The starting design was an 82-residue helical minibinder against a PTS EIIA type-1 domain-containing protein from Lactobacillaceae. Every structure and outcome described here was computed, and none was measured.

Target sequence: MMKLFQRKRTVTLAAPVNGMYVDLRKASETAITAGFAVEPMEGEIHAPIAGQITAVTAQTVTIAADFGCDYLVQIGDLTANLDDQVVNWQVAVGDAVSADVILANVSIDAIHAANQSALVTCGLIGKQAADFEISQTGLISQGNQLATLKIKA

Starting design: SIEDLSVEELEELLYAYFPLMDILESAAERGLLNSEEYAFYKEFDSPEIKRLGRKVFAVYIRKKKERERRERGEGPGHHHHQ

Predicted structure:
Amino acid sequence: MMKLFQRKRTVTLAAPVNGMYVDLRKASETAITAGFAVEPMEGEIHAPIAGQITAVTAQTVTIAADFGCDYLVQIGDLTANLDDQVVNWQVAVGDAVSADVILANVSIDAIHAANQSALVTCGLIGKQAADFEISQTGLISQGNQLATLKIKA
Amino acid sequence: SIEDLSVEELEELLYAYFPLMDILESAAERGLLNSEEYAFYKEFDSPEIKRLGRKVFAVYIRKKKERERRERGEGPGHHHHQ
Repeated sequence: MMKLFQRKRTVTLAAPVNGMYVDLRKASETAITAGFAVEPMEGEIHAPIAGQITAVTAQTVTIAADFGCDYLVQIGDLTANLDDQVVNWQVAVGDAVSADVILANVSIDAIHAANQSALVTCGLIGKQAADFEISQTGLISQGNQLATLKIKA
Repeated sequence: SIEDLSVEELEELLYAYFPLMDILESAAERGLLNSEEYAFYKEFDSPEIKRLGRKVFAVYIRKKKERERRERGEGPGHHHHQ
């Protein structure tokens, strides 16, 4: 009976960009509690999940999605102070986005010329997932299902 | 030209490049590289080499997707010749 009251809701996150899978633990310090990173090989960054944009900063966006869960997409290291000429967000607070919609155009060349990380990091914030699984590593195509999370109701 | 390489050759380049950089970066962070070795690592950590890697990746992804479409019979010519 107790287990039947614990409903787990499944959420999938798509790869936001073409590149190489990177374990979240290699990313810079972040608010993400369950997620992954990708070393980007192209600068077009896409939404990993559908939802509503609720916050935009110089290097991050927040997507409010199903089950009252918030997801962060972070470009590079926040201490790098990348500006809008390097990270060009294509979305604004209040926008509804579907998965795979373009979120940003990023100048990877400019980031690397400044000896900074271009690593794209995304995942759940503000709560813990009940379960988390990576379904693909290595060379990643944008839009591939990369992670599965279980959310406790 | 990078465009003339096969999907397999491009894949080999990418899977050689990323572990090489990971190992060198780890060794540098741990202070294990002498000055000559560190200078060598920094040559691979250059924006120019990284740009080349992105060109290789772009060609690899395009060719891989084209091959997958043809193998499933989804290519433009394959569907129209039957």

The binder rested on its first and third helices. Its Leu14, Tyr15, Phe18, Phe57 and Tyr60 gathered around Leu139 in a target loop, with Phe18 also covering the target's Met20 and Met41. Binder residues Pro47, Lys50, Arg51 and Arg54 met the target helix bearing Asp109 and His112. Each step below was made on the incumbent, the best design up to that point.

## Step 1: Glu11His + Lys50Arg

Binder Glu11 only grazed the target's Leu139, while Lys50 lay against His112. Replacing both was predicted to destabilize the complex severely. No reliable binding mode emerged, and the damage could not be assigned to either change.

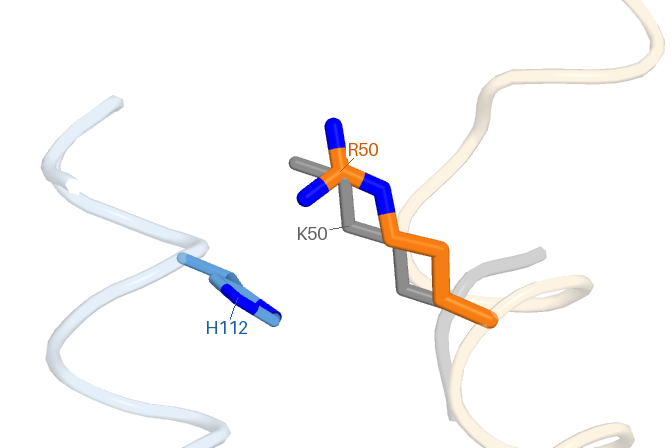
Lys50Arg beside target His112, with the old side chain gray, the new one orange and target residues blue. The close-ups each come from a single predicted structure, whose polar contacts are dashed; the discussion ignores those that don't recur across predictions.

## Step 2: Met21Arg

Met21, on the binder's first helix, had no lasting contact with the target. Arginine there was predicted to stabilize the complex, and this design became the incumbent. Arg21 formed a salt bridge with the target's Glu39. That charge pair probably outweighed the loss of binder Asp22's salt bridge to target Lys26 and of Tyr15's packing on target Met20.

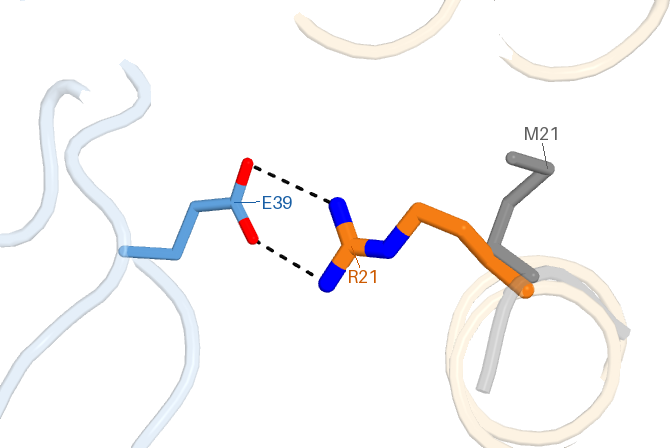
Met21Arg with target Glu39.

## Step 3: Phe18Tyr

Binder Phe18 sat against the target's Met20, Met41 and Leu139. Adding a hydroxyl was predicted to destabilize the complex. Tyr18 kept both methionines but lost Leu139, suggesting that a polar tip fitted poorly into this hydrophobic patch.

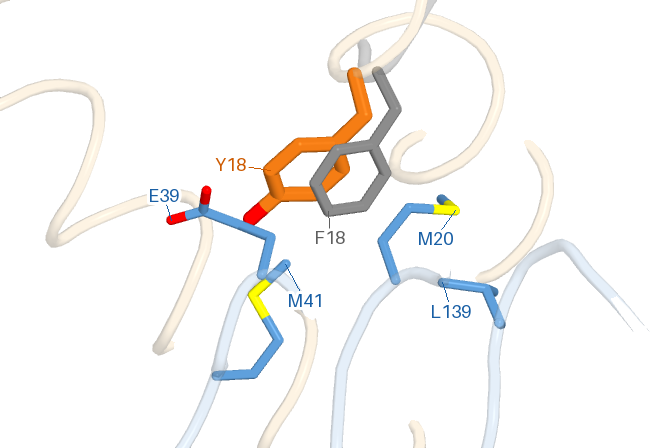
Phe18Tyr with target Met20, Glu39, Met41 and Leu139.

## Step 4: Tyr15Phe + Phe57Leu

Binder Tyr15 touched the target's Gly138 and Leu139 and hydrogen-bonded to the latter's backbone. Phe57 spanned target Asn18, Gly19, Met41 and Leu139. A large destabilization was predicted for the pair, with no dependable placement of the binder. Shrinking Phe57 may have removed important packing, but neither change was tested alone.

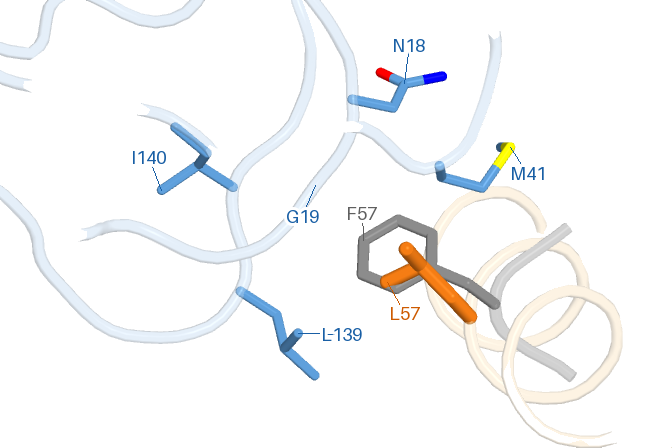
Phe57Leu with target Asn18, Gly19, Met41, Leu139 and Ile140.

## Step 5: Phe18Asp

This change put a small acid in place of the ring that covered target Met20, Met41 and Leu139. The complex was predicted to be less stable. Asp18 barely reached Met20, and Arg21 lost its salt bridge, although Tyr15 regained target Met20. A short, charged side chain probably left the hydrophobic patch uncovered.

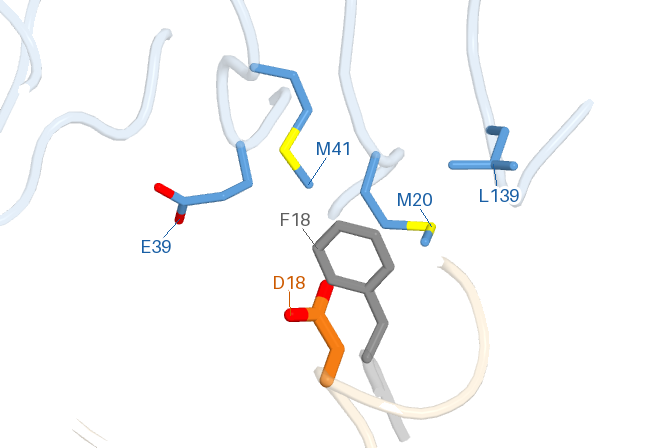
Phe18Asp with target Met20, Glu39, Met41 and Leu139.

## Step 6: Ile61Thr

Ile61, on the binder's third helix, brushed the target's Asn18 and Ser141. Threonine was predicted to destabilize the complex greatly. Thr61 hydrogen-bonded to both residues, and the first helix gained some packing, but Pro47 and Lys50 left target His112 and Arg51 parted from Asp109. The binder seems to have shifted, gaining at one end of the third helix at the expense of the other.

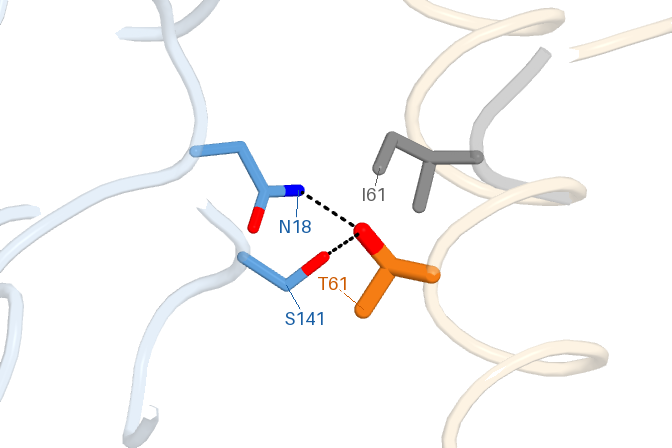
Ile61Thr with target Asn18 and Ser141.

## Step 7: Tyr60Phe

Binder Tyr60 leaned on the target's Leu139. Removing its hydroxyl gave a predicted loss of stability. Phe60 still touched Leu139 and Pro47 picked up target Ala113, but Phe18 lost Leu139. A disturbance of the cluster around that leucine may have been responsible.

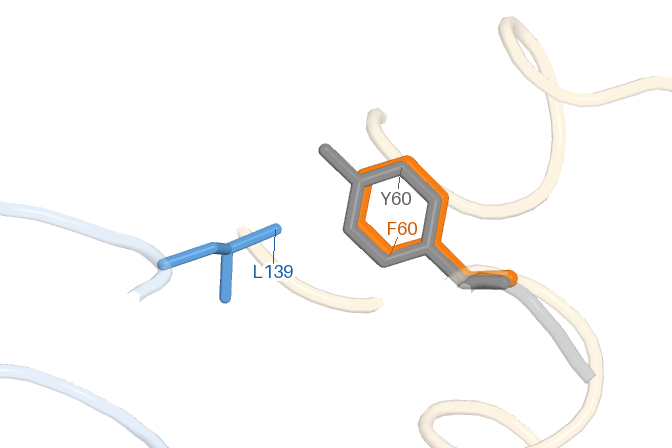
Tyr60Phe with target Leu139.

## Step 8: Glu25Val + Lys50Ser

Binder Glu25 made no consistent target contact, and Lys50 rested on His112. Together, the changes were predicted to destabilize the complex. Val25 stayed off the target, and Ser50 only skimmed its Ile108, Asp109 and His112. Pro47's packing and Arg54's hydrogen bond with His112 also disappeared. This pointed toward the shorter side chain at position 50, though it was not isolated.

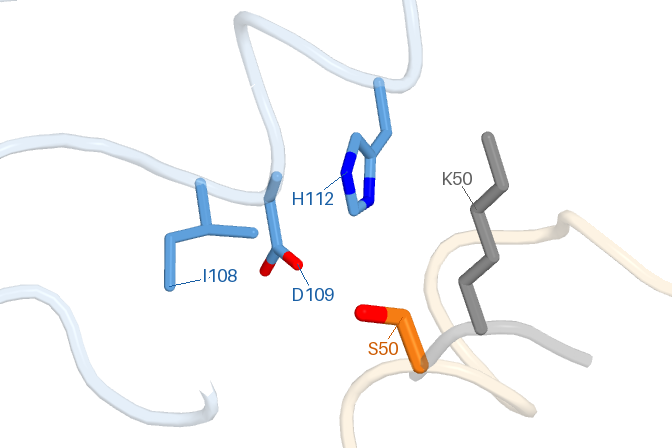
Lys50Ser with target Ile108, Asp109 and His112.

## Step 9: Tyr15Leu

Binder Tyr15 lay along target Gly138 and Leu139, with a hydrogen bond to the Leu139 backbone. The swap was predicted to stabilize the complex and was carried forward alongside Arg21. Leu15 retained only the packing on Leu139, so the hydrogen bond appeared dispensable. A compact aliphatic side chain may suit this spot, but the contacts alone did not explain the gain.

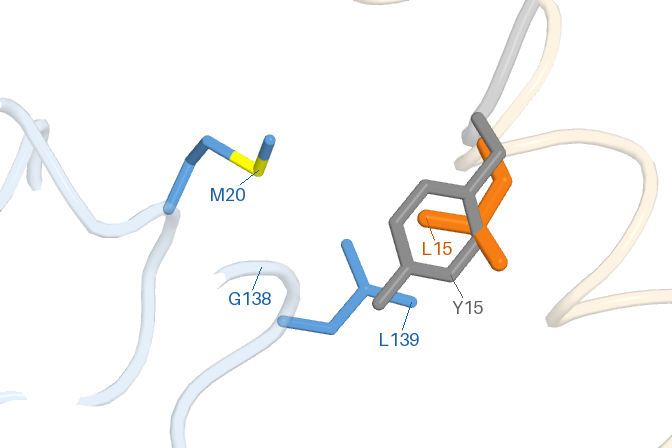
Tyr15Leu with target Met20, Gly138 and Leu139.

## Step 10: Ala28Val

Ala28, in the binder's first helix, had no steady contact with the target. The prediction for valine was a less stable complex. Val28 made no steady contact either, so the interface offered no explanation. Valine's branched side chain is less suited to helices than alanine's, which could have mattered.

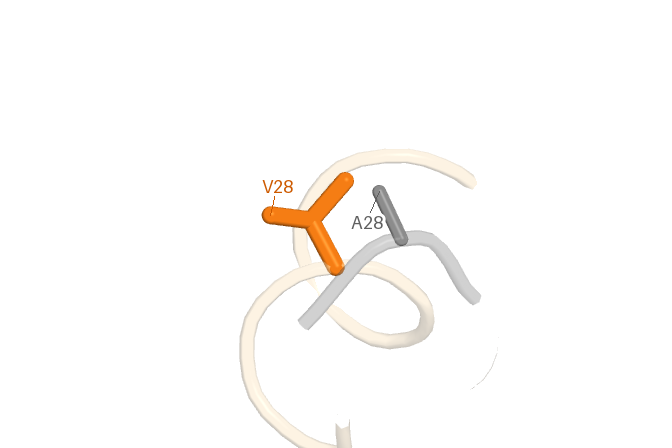
Ala28Val, with no target residue near enough to be drawn.

## Step 11: Phe18Tyr

With Leu15 now nearby, binder Phe18 still contacted target Met20, Met41 and Leu139. Tyrosine in this setting was predicted to destabilize the complex sharply. As in step 3, it held the methionines and gave up Leu139, again suggesting a poor fit for the hydroxyl.

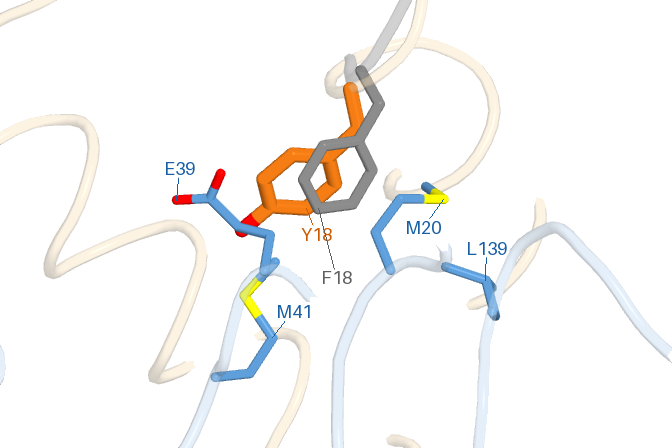
Phe18Tyr with target Met20, Glu39, Met41 and Leu139.

## Step 12: Phe18Tyr + Gly53Phe

Binder Phe18 covered the same hydrophobic patch, while Gly53, in the third helix, had no regular target contact. The combination was predicted to destabilize the complex, though less than Phe18Tyr alone had in step 11. Tyr18 lay on target Met20 and Glu39, and Phe53 found no steady partner. Binder Ala58 gained target Met41, while Phe57 lost Asn18 and Ile61 lost Ser141. Phe53 may have softened the penalty indirectly.

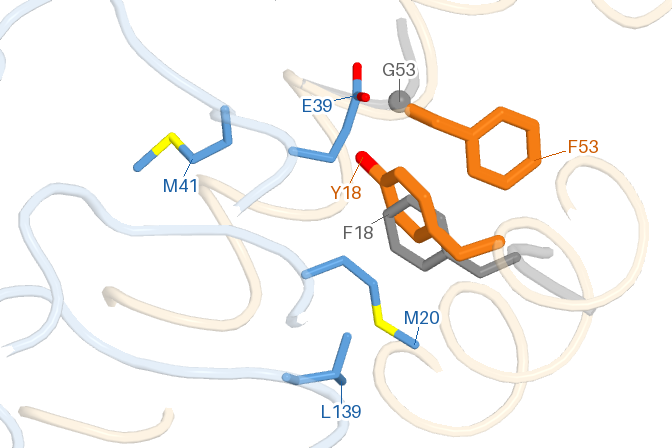
Phe18Tyr + Gly53Phe with target Met20, Glu39, Met41 and Leu139.

## Step 13: Leu14Met + Pro47Phe

Binder Leu14 packed against target Leu139, and Pro47 lightly touched His112 and Ala113. Predicted stability fell steeply with these changes. Met14 kept Leu139, and Phe47 spread over target Asp109, His112 and Ala113, but Phe18 lost Leu139 and Arg21 lost Glu39. The bulky ring may have levered the binder out of position, although the methionine could also have contributed.

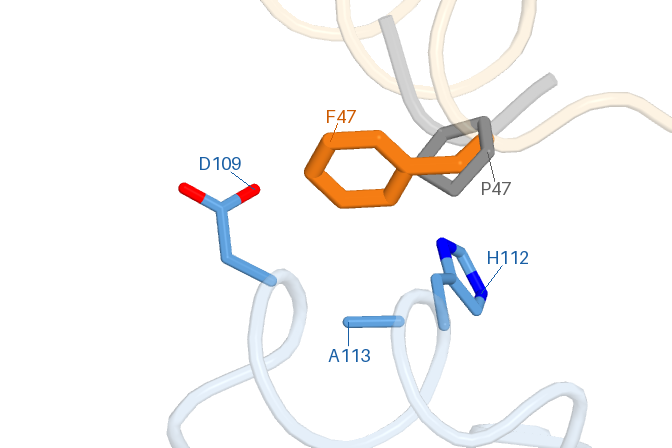
Pro47Phe with target Asp109, His112 and Ala113.

## Step 14: Lys50Val

Binder Lys50, which lay against target His112, was this time changed alone. Valine was predicted to destabilize the complex drastically, and the binder could not be placed with confidence. Lysine's long, flexible chain probably suited His112 in a way that a short, branched one could not.

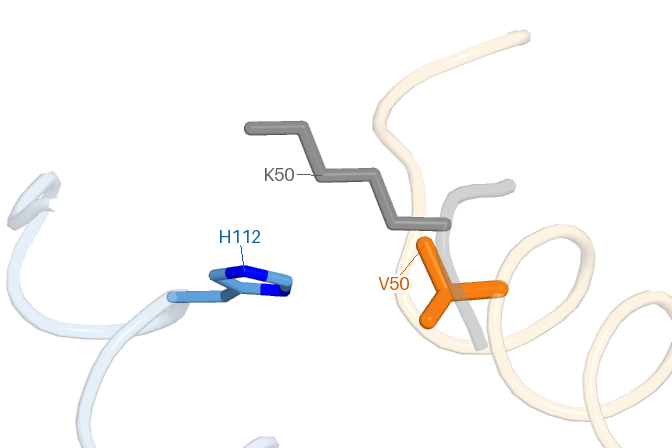
Lys50Val with target His112.

## Step 15: Ile49Leu + Gly53Phe

Neither Ile49 nor Gly53, both in the binder's third helix, contacted the target consistently. The pair was predicted to stabilize the complex, and both changes joined the incumbent. Leu49 remained off the target and Phe53 only grazed Met41, so direct contacts explained little. Both new residues favor helices more than the old ones and may have firmed up the binder, but their contributions were not separated.

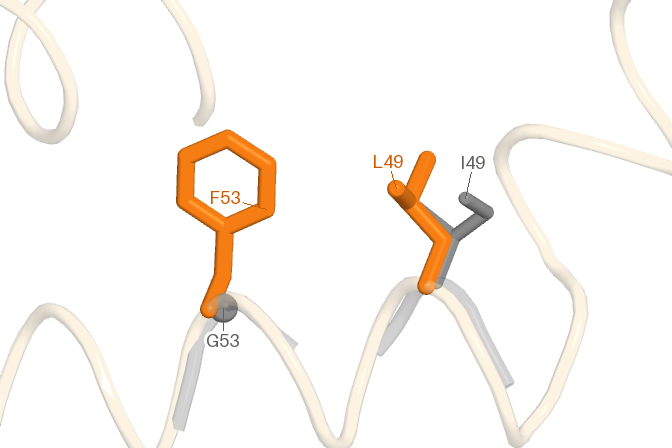
Ile49Leu + Gly53Phe, with no target residue near enough to be drawn.

## Step 16: Leu14Tyr + Lys65Arg

Binder Leu14 sat on target Leu139, whereas Lys65 had no lasting target contact. The result was a large predicted destabilization, with no trustworthy binding mode. Tyrosine may have crowded the cluster around Leu139, though an effect of Arg65 could not be excluded.

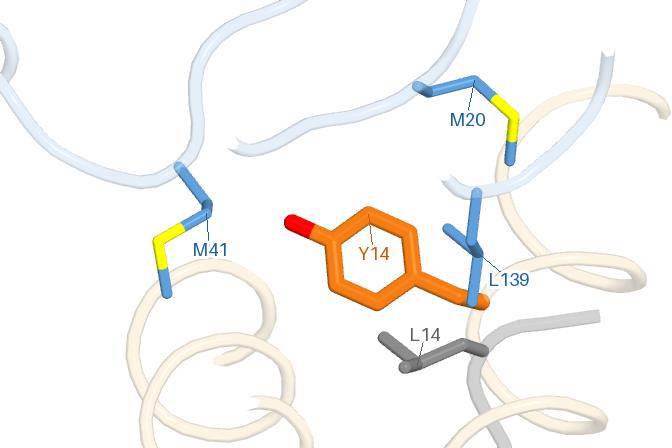
Leu14Tyr with target Met20, Met41 and Leu139.

## Step 17: Phe18Tyr

In the incumbent carrying Leu49 and Phe53, binder Phe18 still bridged target Met20, Met41 and Leu139. Tyrosine was predicted to make the complex much less stable. Its ring lay on Met20 and Glu39 and had lost both Met41 and Leu139, as though the hydroxyl had drawn it toward a more polar surface.

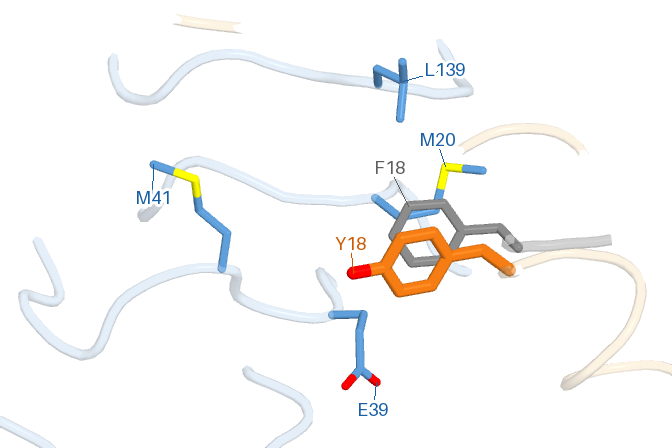
Phe18Tyr with target Met20, Glu39, Met41 and Leu139.

## Step 18: Phe18Tyr + Arg51Lys

Binder Phe18 occupied its usual patch, and Arg51 formed a salt bridge with target Asp109. Changing both was predicted to destabilize the complex strongly. Lys51 preserved the salt bridge and packed on Asp109, and Pro47 gained target Ala113, but Tyr18 again missed Leu139. Since tyrosine alone had carried a large penalty, it was the likelier cause.

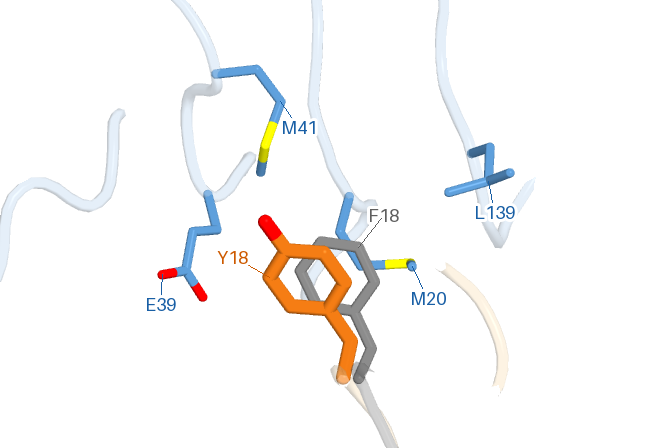
Phe18Tyr with target Met20, Glu39, Met41 and Leu139.

## The final design

The best design was that of step 15, carrying Tyr15Leu + Met21Arg + Ile49Leu + Gly53Phe. Its complex was predicted to be far more stable than the starting one, with a confidently modelled interface.

Final design: SIEDLSVEELEELLLAYFPLRDILESAAERGLLNSEEYAFYKEFDSPELKRLFRKVFAVYIRKKKERERRERGEGPGHHHHQ

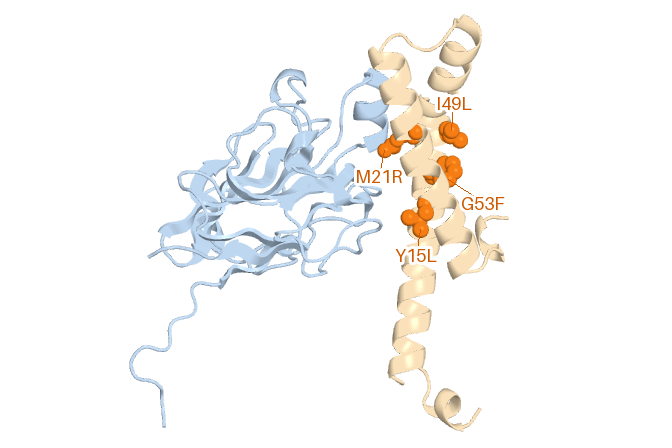
The final complex, with the target pale blue, the binder pale orange and side chains that differ from the start as orange spheres.

## What the target wants

The predictions favor hydrophobic cover for the target's Met20, Met41 and Leu139, supplied by binder Leu14, Leu15, Phe18, Phe57 and Tyr60. Position 18 gave the clearest lesson: phenylalanine reached all three target residues, while tyrosine and aspartate always lost Leu139 and fared worse. Leucine was preferred to tyrosine at 15, and tyrosine to phenylalanine at 60.

Around that core, the predictions favor positive side chains facing the target's acids, with Arg21 at Glu39 and Arg51 and Arg54 at Asp109. Arg54 also hydrogen-bonded to target His112, against which Pro47 and Lys50 packed. Ile61 held the edge at target Asn18 and Ser141, and Leu49 and Phe53 helped as a pair with little direct contact.

The predictions argue against polar groups at binder position 18, short side chains at 50, threonine at 61 and valine at 28. Large rings at 14 and 47 and leucine at 57 are also suspect, though each was tried only alongside another change. New contacts were no guarantee of a gain, and the favored designs kept hold of both the Leu139 patch and the target helix bearing Asp109 and His112.